The target was HisH, a subunit of bacterial imidazole glycerol phosphate synthase: MPASAPRVALVDYGAGNLRSVAKALERSGMSVDVTSDPSAIARAEGVVLPGVGAFADARASLAAKSLDDAVLGALDRGRPYLGLCLGLQLLFDEADEHGTTPGFARCRGRVERFPDHGRDGARLLVPHIGWNEVRWVKSGNHPMLAALPERDHYYFVHSYRPVAADADTVVGWTDYGGEFAAAVAKEGIFAVQFHPEKSQAAGKRLLDAYAQWVSSCR

The starting design was a 94-residue minibinder: PTPTEELIALLPDPDETPEERLARKARSNELSEQIIIELKAEFYAELYAEARARGEDQDPDVQDLIMDRVFALVIERILEIDDANEELLEARNQ

A model of the two together, with the target as the first chain:
């Protein structure tokens, strides 16, 4: 066997699209454990938190099996966290759906729905669907950033987006009726609003970078 | 191809001209609007009928919950459809 593949837990809390995410991670050379077992998450070398759907439902599903504690515990032990779509949003202080739902509070800010009209006053389609550009902020030292170009296109499907209180955390910006935080990075955290598993070559480059990051932290 | 299939196939070429970018964005908006209208109508009708059967269809809180569920269902359906087209998209953009 060649050097062992990086072992990642893909957290299964009942959200859809796990099969496509798992396949994408495997194509980037990772050994993927799709799991709802907190002990398996604790043993993983990297943790991928996916998700679609409502923020409040995701928070409840994670809490019901103590998966939130397991994910945050793994992060606190230095395991690279990759958040996809809801996995980005859950990092923030709270979401504004039907009332306020607390997130993990690892990134300062709120998750808010796109307005019905953009900055220019024109009607804004919600959800945001399709290919859009991310401008990467390449000035930091986060391990993920070196492998990414200055700009690339990724596939977005979402109705809510982060409004970050700390712009230094934002490493990817996208314009959709105004700029929003499409990606954040901190020590041990990388998370994106888009779907790398749907983003073809650009998405694969990002997941290859994650595999390398996980490998470097073993 | 379905509107969802065409939308995911609209990955921009690396050598895209400004004119091609404008045309692609315009087509993307057309497809997105079509997808949103069709799927929202489908899921909304279904969830609204359920609420009406319970006598809850006029409750503003229930109406808000229906719309949140509709948005979630639209996203899930799009992602399910996109899985099937992943390999075709790679071939078309080589």
């Amino acid at each position: 066997m060649p050097a062992s593949a990086p072992r990642v837990a893909l957290v299964d809390y009942g959200a859809g699209n796990l099969r496509s995410v798992a396949k994408a991670l495997e194509r980037s050379g990772m050994s993927v454990d799709v799991t709802s077992d907190p002990s398996a998450i604790a043993r993983a070398e990297g943790v991928v938190l996916p998700g679609v759907g409502a923020f409040a439902d995701a928070r409840a599903s994670l809490a019901a099996k103590s998966l939130d504690d397991a994910v945050l515990g793994a992060l606190d032990r230095g395991r690279p966290y990759l958040g996809l779509c809801l996995g980005l949003q859950l990092l923030f202080d709270e979401a504004d759906e039907h009332g306020t739902t607390p997130g993990f509070a690892r990134c300062r800010g709120r998750v808010e729905r796109f307005p019905d009209h953009g900055r220019d006053g024109a009607r804004l389609l919600v959800p945001h669907i399709g290919w859009n550009e991310v401008r990467w902020v390449k000035s930091g030292n986060h391990p993920m950033l070196a492998a990414l170009p200055e700009r690339d296109h990724y596939y977005f499907v979402h109705s809510y987006r982060p409004v970050a209180a700390d712009a230094d955390t934002v490493v990817g910006w996208t314009d959709y009726g105004g700029e929003f935080a499409a990606a954040v990075a901190k020590e041990g955290i990388f998370a994106v609003q888009f779907h790398p598993e749907k983003s073809q070559a650009a998405g694969k480059r990002l997941l290859d970078a994650y595999a390398q990051w996980v490998s470097s932290c073993r | 191809p379905t509107p969802t299939e065409e939308l995911i196939a609209l990955l921009p070429d690396p050598d895209e001209t400004p004119e091609e970018r404008l045309a692609r964005k315009a087509r993307s908006n057309e497809l997105s609007e079509q997808i949103i209208i069709e799927l929202k109508a489908e899921f909304y009708a279904e969830l609204y009928a359920e609420a009406r059967a319970r006598g809850e269809d006029q409750d503003p809180d229930v109406q808000d919950l229906i719309m949140d569920r509709v948005f979630a269902l639209v996203i899930e359906r799009i992602l399910e459809i996109d899985d099937a087209n992943e390999e075709l998209l790679e071939a078309r953009n080589q």

The site centred on the target's strand residues I129, G130, W131, Y155 and V157 and the nearby loop residue P127, with polar contacts supplied by S20, H98, R113 and K198. The binder initially met this surface with three helices, the third providing most of the contacts. All structures here were generated by a model, and effects on binding were computed from them rather than measured.

## Mutant 1: L11T+L89F

The binder's loop residue L11 lay against the target's W131 and Q200, while L89 in helix 3 had no consistent partner. Predicted affinity was essentially unchanged, and the start remained the working design. T11 kept W131 but lost Q200, suggesting that leucine's extra reach mattered little. F89 stayed off the interface.

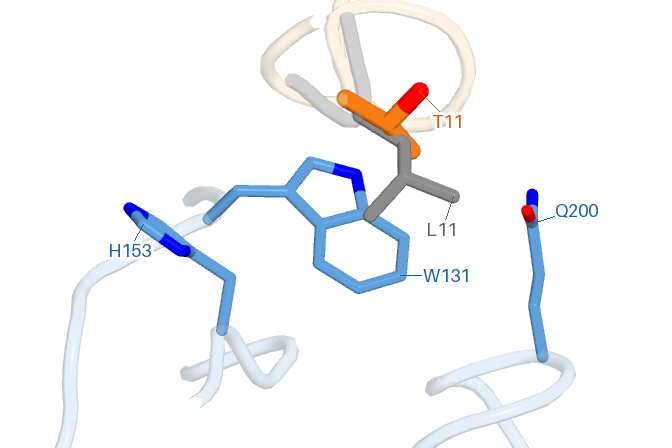
L11T is shown with target W131, H153 and Q200, with the old side chain gray, the new one orange and the target's residues blue. In every panel, a dashed line is a polar contact in that particular model; the text goes by what most predictions agree on, which may be fewer bonds.

## Mutant 2: I78M

In binder helix 3, I78 rested against the target's I129 and V157. Computed binding held level, and the substitution was not kept. Methionine reached the same residues, so this hydrophobic patch apparently accepted a flexible chain as readily as a branched one. Elsewhere, binder E90 gained a salt bridge to target K23.

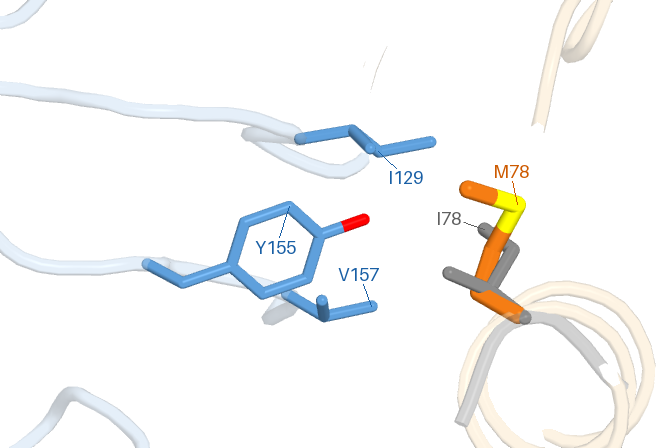
I78M is shown with target I129, Y155 and V157.

## Mutant 3: M67K+D83E

In helix 3, M67 made no lasting contact, while D83 hydrogen-bonded to target S20 and paired with target K198. The mutant was predicted to bind better and became the working design.

E83 gave up K198 but touched the target's N17 and hydrogen-bonded to S20 and to the backbone of R19 and S20. K67 found no partner, so glutamate's longer reach was the likelier cause, though neither substitution was tested alone. Binder A72 and E76 also gained contacts with target A54 and G53, respectively, and the E90 salt bridge appeared again.

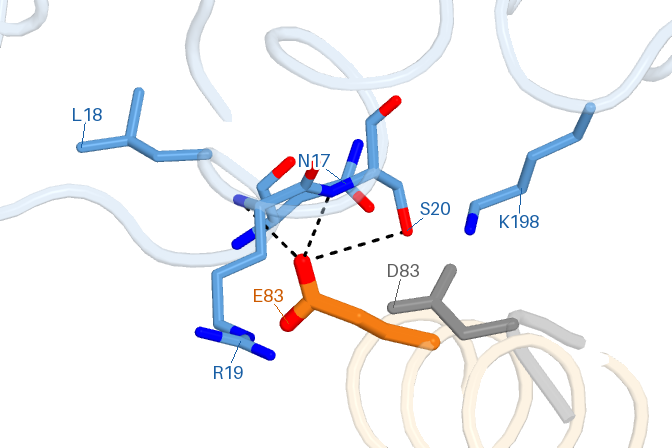
D83E is shown with target N17, L18, R19, S20 and K198.

## Mutant 4: I8E+E83D

I8 in helix 1 touched the target's Y155 and K198 and made a backbone hydrogen bond to W131, while binder E83 held the region around target S20. Predicted affinity decreased, and the pair was dropped. E8 kept its partners, now with a salt bridge to K198, but D83 lost hold of the target. The shorter acid probably contributed, although a cost from E8 could not be excluded.

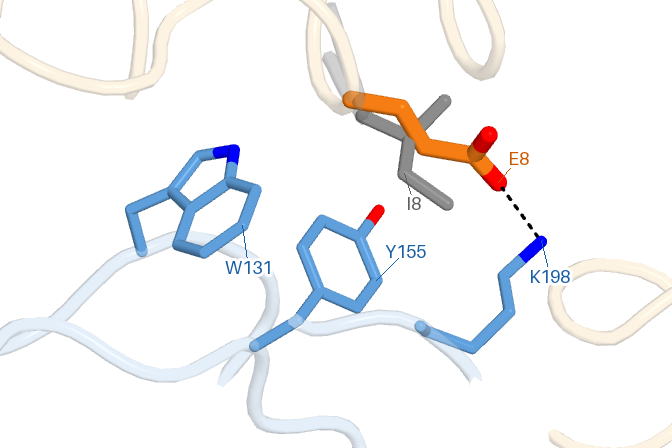
I8E is shown with target W131, Y155 and K198.

## Mutant 5: K25F

K25 in binder helix 2 had no regular contact with the target. Computed binding went up, and K25F joined the working design.

F25 settled against the target's W131 and H153, whose rings plausibly suited an aromatic neighbour better than a lysine. The binder also changed position. Its R21, L22 and R24 reached target D152, H153 and Q200, respectively, while L7 left target I129 and G130 and I8 lost its backbone bond to W131. The gain may therefore have included a broader transfer of contacts from helix 1 to helix 2.

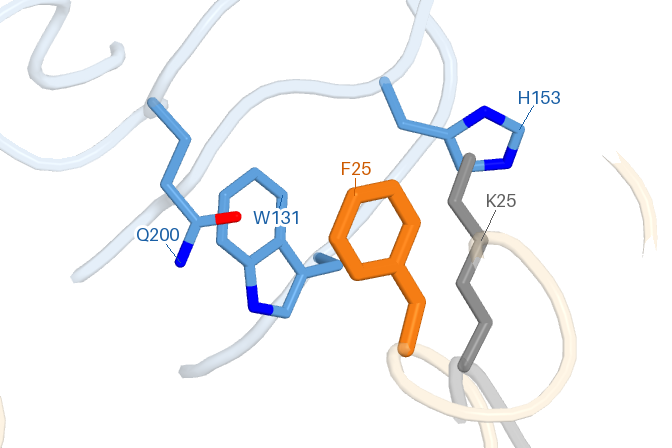
K25F is shown with target W131, H153 and Q200, with the old binder laid onto the new pose.

## Mutant 6: S28F+D68I

S28 in helix 2 only grazed target W131. D68 in helix 3 hydrogen-bonded to target H98 and Y160 and formed a salt bridge with R113. Predicted affinity stayed about the same, and neither substitution was retained. F28 covered the target's G130, W131 and Y155, whereas I68 kept only its packing against H98. New packing may have offset lost polar bonds, or both changes may have mattered little.

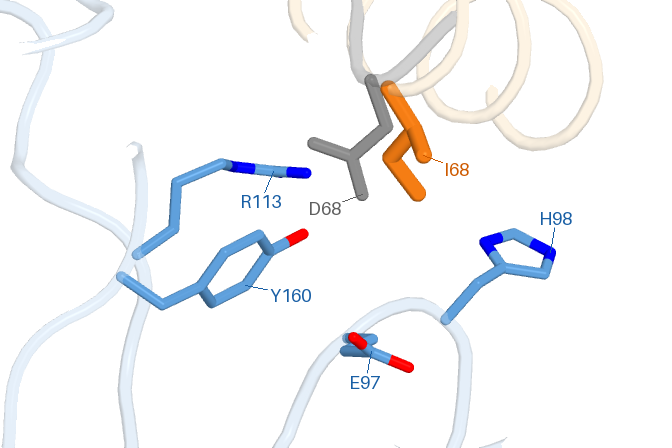
D68I is shown with target E97, H98, R113 and Y160.

## Mutant 7: L22Q+E90Y

L22 in helix 2 leaned on target H153, and E90 in helix 3 paired with target K23. The mutant was predicted to bind about as well as the working design, which stood. Q22 scarcely reached H153 and Y90 engaged nothing consistently, suggesting that both original contacts were dispensable.

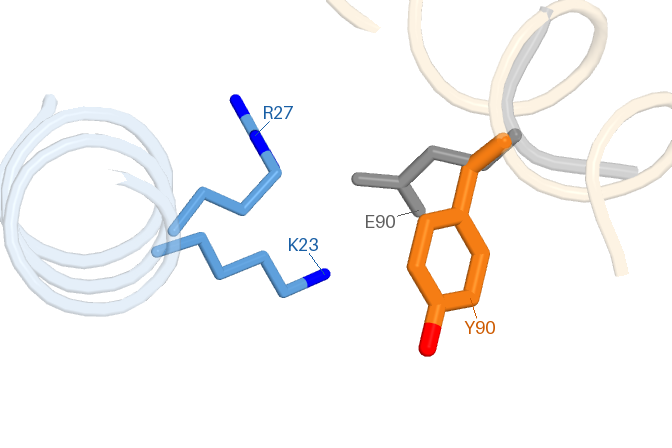
E90Y is shown with target K23 and R27.

## Mutant 8: D64S

D64 in helix 3 sat against target H98, hydrogen-bonded to it and formed a salt bridge with target R113. Computed binding hardly moved, and D64 stayed. Serine preserved only the hydrogen bond, so the charge seemed unnecessary, perhaps because binder D68 also paired with R113.

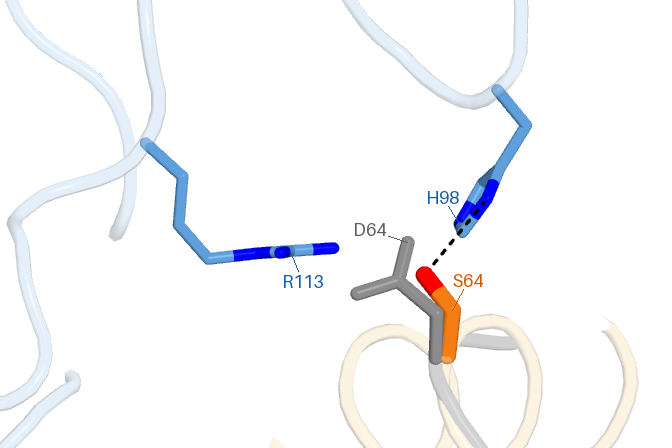
D64S is shown with target H98 and R113.

## Mutant 9: N29L

N29 in helix 2 nestled against the target's G130 and W131 and hydrogen-bonded to the W131 backbone. Predicted affinity decreased sharply, and the substitution was rejected. L29 held neither contact, and the salt bridge from binder R21 to target D152 also disappeared. Leucine is close to asparagine in size, but its side chain cannot hydrogen-bond, which suggested that the amide had anchored helix 2 to the target's strand.

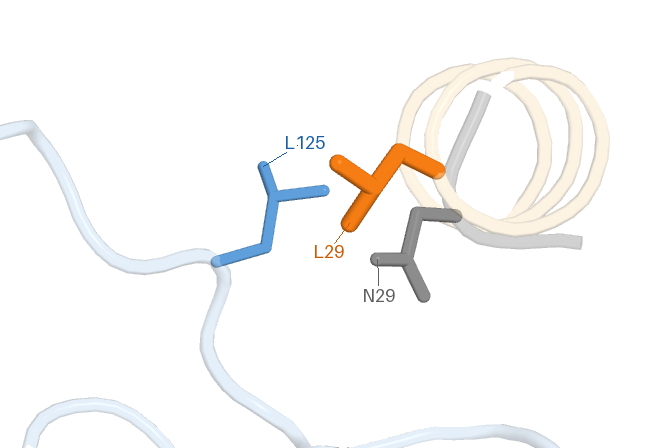
N29L is shown with target L125, with the old binder laid onto the new pose.

## Mutant 10: R21Y

R21 in helix 2 formed a salt bridge with target D152. Computed binding was much the same, so arginine remained. Y21 hydrogen-bonded to the same aspartate, implying that a neutral donor could stand in for the positive charge.

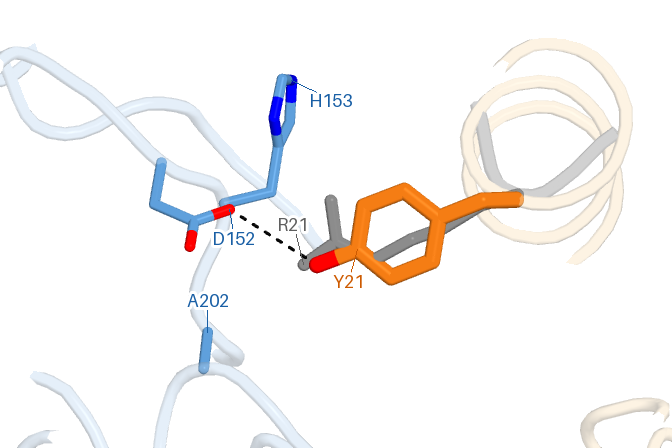
R21Y is shown with target D152, H153 and A202.

## Mutant 11: I36V

I36 in helix 2 touched the target's L125 and I129. Predicted affinity showed no real change, and valine was not adopted. V36 reached only L125, which binder I37 now also contacted, possibly compensating for the smaller side chain. Binder R21 lost its salt bridge here too, making that loss alone an unlikely explanation for N29L.

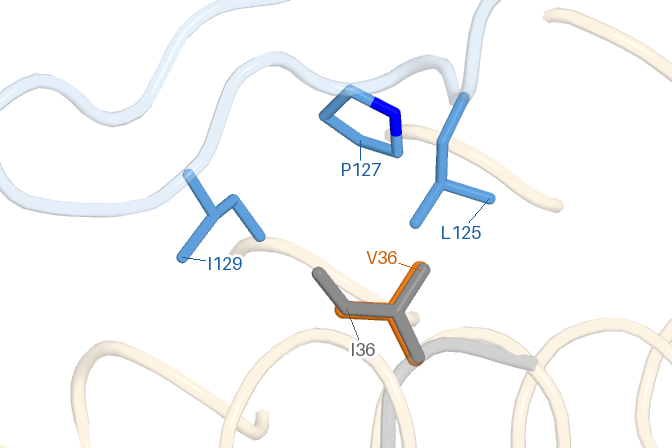
I36V is shown with target L125, P127 and I129.

## Mutant 12: L79A

L79 in helix 3 made hydrophobic contact with the target's V52 and V157. The mutant was predicted to bind similarly and was set aside. A79 fell short of both valines, and binder I75 and E86 lost their links to target H158 and K198, respectively. The contacts did not explain why these losses were tolerated.

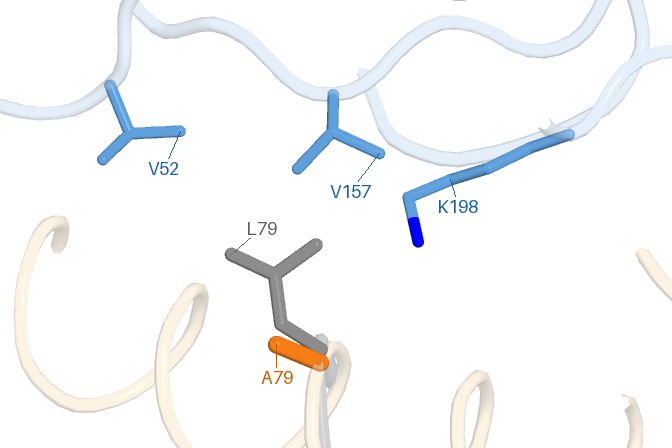
L79A is shown with target V52, V157 and K198.

## Mutant 13: D64E+E83D

Binder D64 engaged the target's H98 and R113, while E83, in the current pose, formed a salt bridge with target R19. Computed binding went down steeply, and both substitutions were discarded.

E64 merely brushed H98, and D83 turned to the target's N17, S20 and K198. The binder moved, recovering helix 1 contacts and surrendering those of R21, L22 and R24. Both substitutions preserved charge, so side-chain length was the likely problem. E83D had now featured in two declines, but never alone.

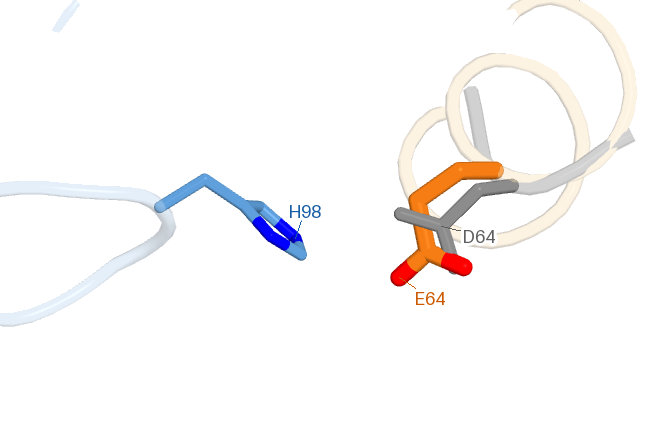
D64E is shown with target H98, with the old binder laid onto the new pose.

## Mutant 14: E86D

E86 in helix 3 hydrogen-bonded to target S20 and paired with target K198. Predicted affinity remained level, and E86 was kept. D86 had only a faint contact with S20, so these polar links apparently added little, and shortening an acid was not costly everywhere.

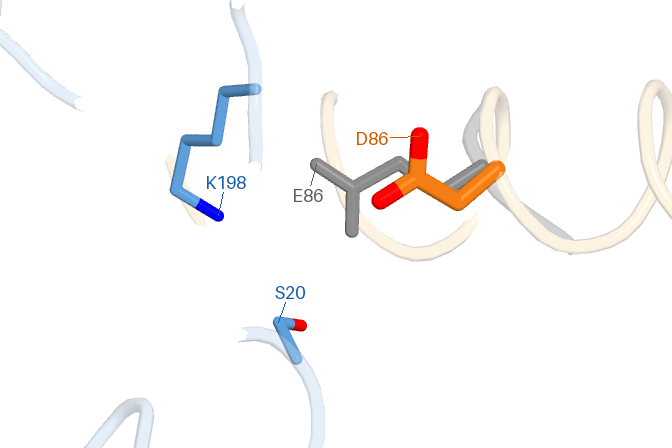
E86D is shown with target S20 and K198.

## Mutant 15: F71L

F71 in helix 3 lay among the target's R113, V126, P127 and S159. Computed binding was little altered, leaving the working design intact. L71 lost R113 but retained the rest, suggesting that this spot did not require an aromatic ring.

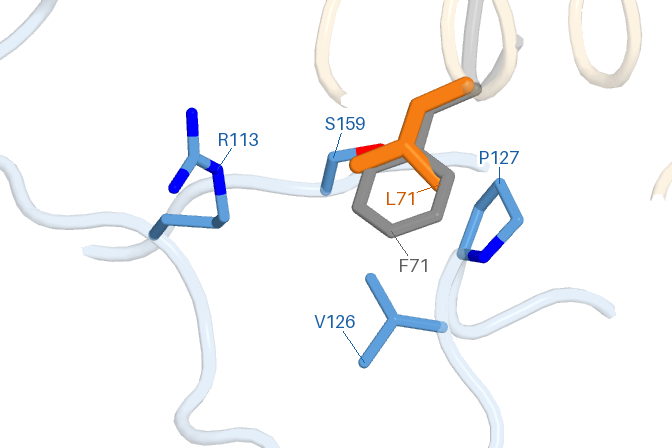
F71L is shown with target R113, V126, P127 and S159.

## Mutant 16: E33R+I78M

E33 in helix 2 rested on target L125, and I78 in helix 3 on target I129. The mutant was predicted to bind about equally well and was not carried forward. Both replacements kept the same partners. Position 33 probably met L125 through the hydrocarbon part of its side chain, which would explain its tolerance of a reversed charge.

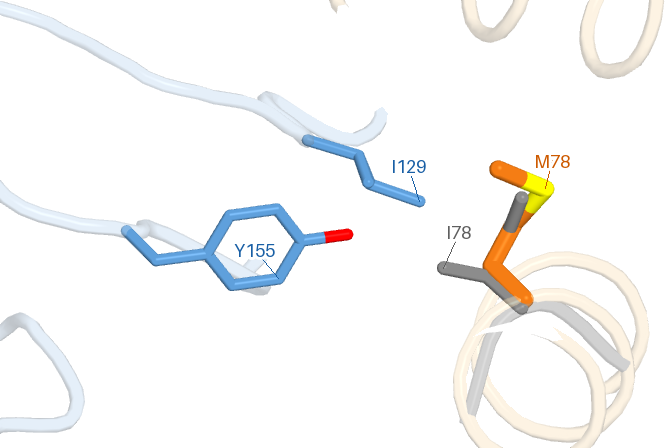
I78M is shown with target I129 and Y155.

## Mutant 17: K67H

By this stage, K67 in helix 3 formed a salt bridge with target D116 but also lay against the positively charged target R113. Predicted affinity was about the same, and lysine stayed. H67 lost D116 and only skimmed R113, so an attraction and a repulsion may have been removed together.

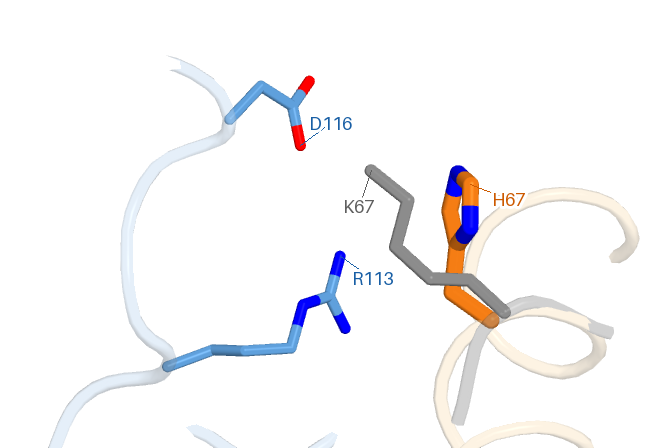
K67H is shown with target R113 and D116.

## Mutant 18: F71E+I78F

Binder F71 contacted the target's R113, V126, P127 and S159, and binder I78 touched target I129. Computed binding showed no clear change, and the pair was not taken up. E71 stayed against V126 and P127, paired with R113 and hydrogen-bonded to S159, while F78 kept I129. Binder D64 lost its hold on target H98 and R113, so the new polar bonds may simply have replaced old ones.

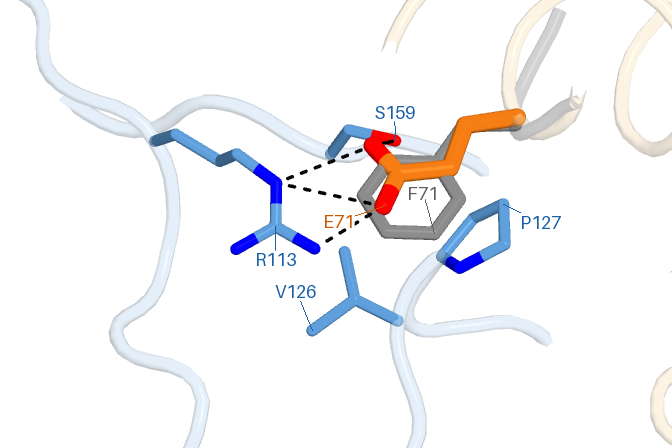
F71E is shown with target R113, V126, P127 and S159.

## The resulting design

The best design overall was mutant 5, carrying K25F+M67K+D83E: PTPTEELIALLPDPDETPEERLARFARSNELSEQIIIELKAEFYAELYAEARARGEDQDPDVQDLIKDRVFALVIERILEIDEANEELLEARNQ

It was predicted to bind far better than the start, and its interface was modelled with confidence.

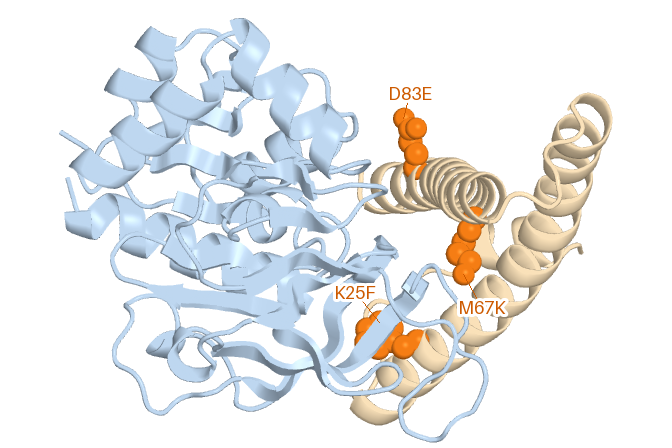
The final complex is shown with the target pale blue, the binder pale orange and the side chains that differ from the start as orange spheres.

## What the target wanted

On binder helix 2, the predictions favored an aromatic residue at 25, with phenylalanine against target W131 and H153, and a hydrogen-bonding asparagine at 29 beside the W131 backbone. Single substitutions supported both. On helix 3, they favored glutamate at 83, within reach of target R19 and S20, although that evidence came entirely from paired substitutions.

Binder positions 36, 71, 78 and 79 covered the largely hydrophobic surface around target P127, I129 and V157, but were forgiving. Smaller nonpolar residues served at 36, 71 and 79, as did methionine at 78 and the F71E+I78F pair. V74, I75 and D82 also sat in the interface but were never varied. The salt bridges from binder 21, 64, 67, 86 and 90 each appeared expendable.

The predictions argued against replacing the amide at 29 with leucine and, less certainly, against shortening E83 to aspartate or introducing the substitutions that accompanied it, I8E and D64E.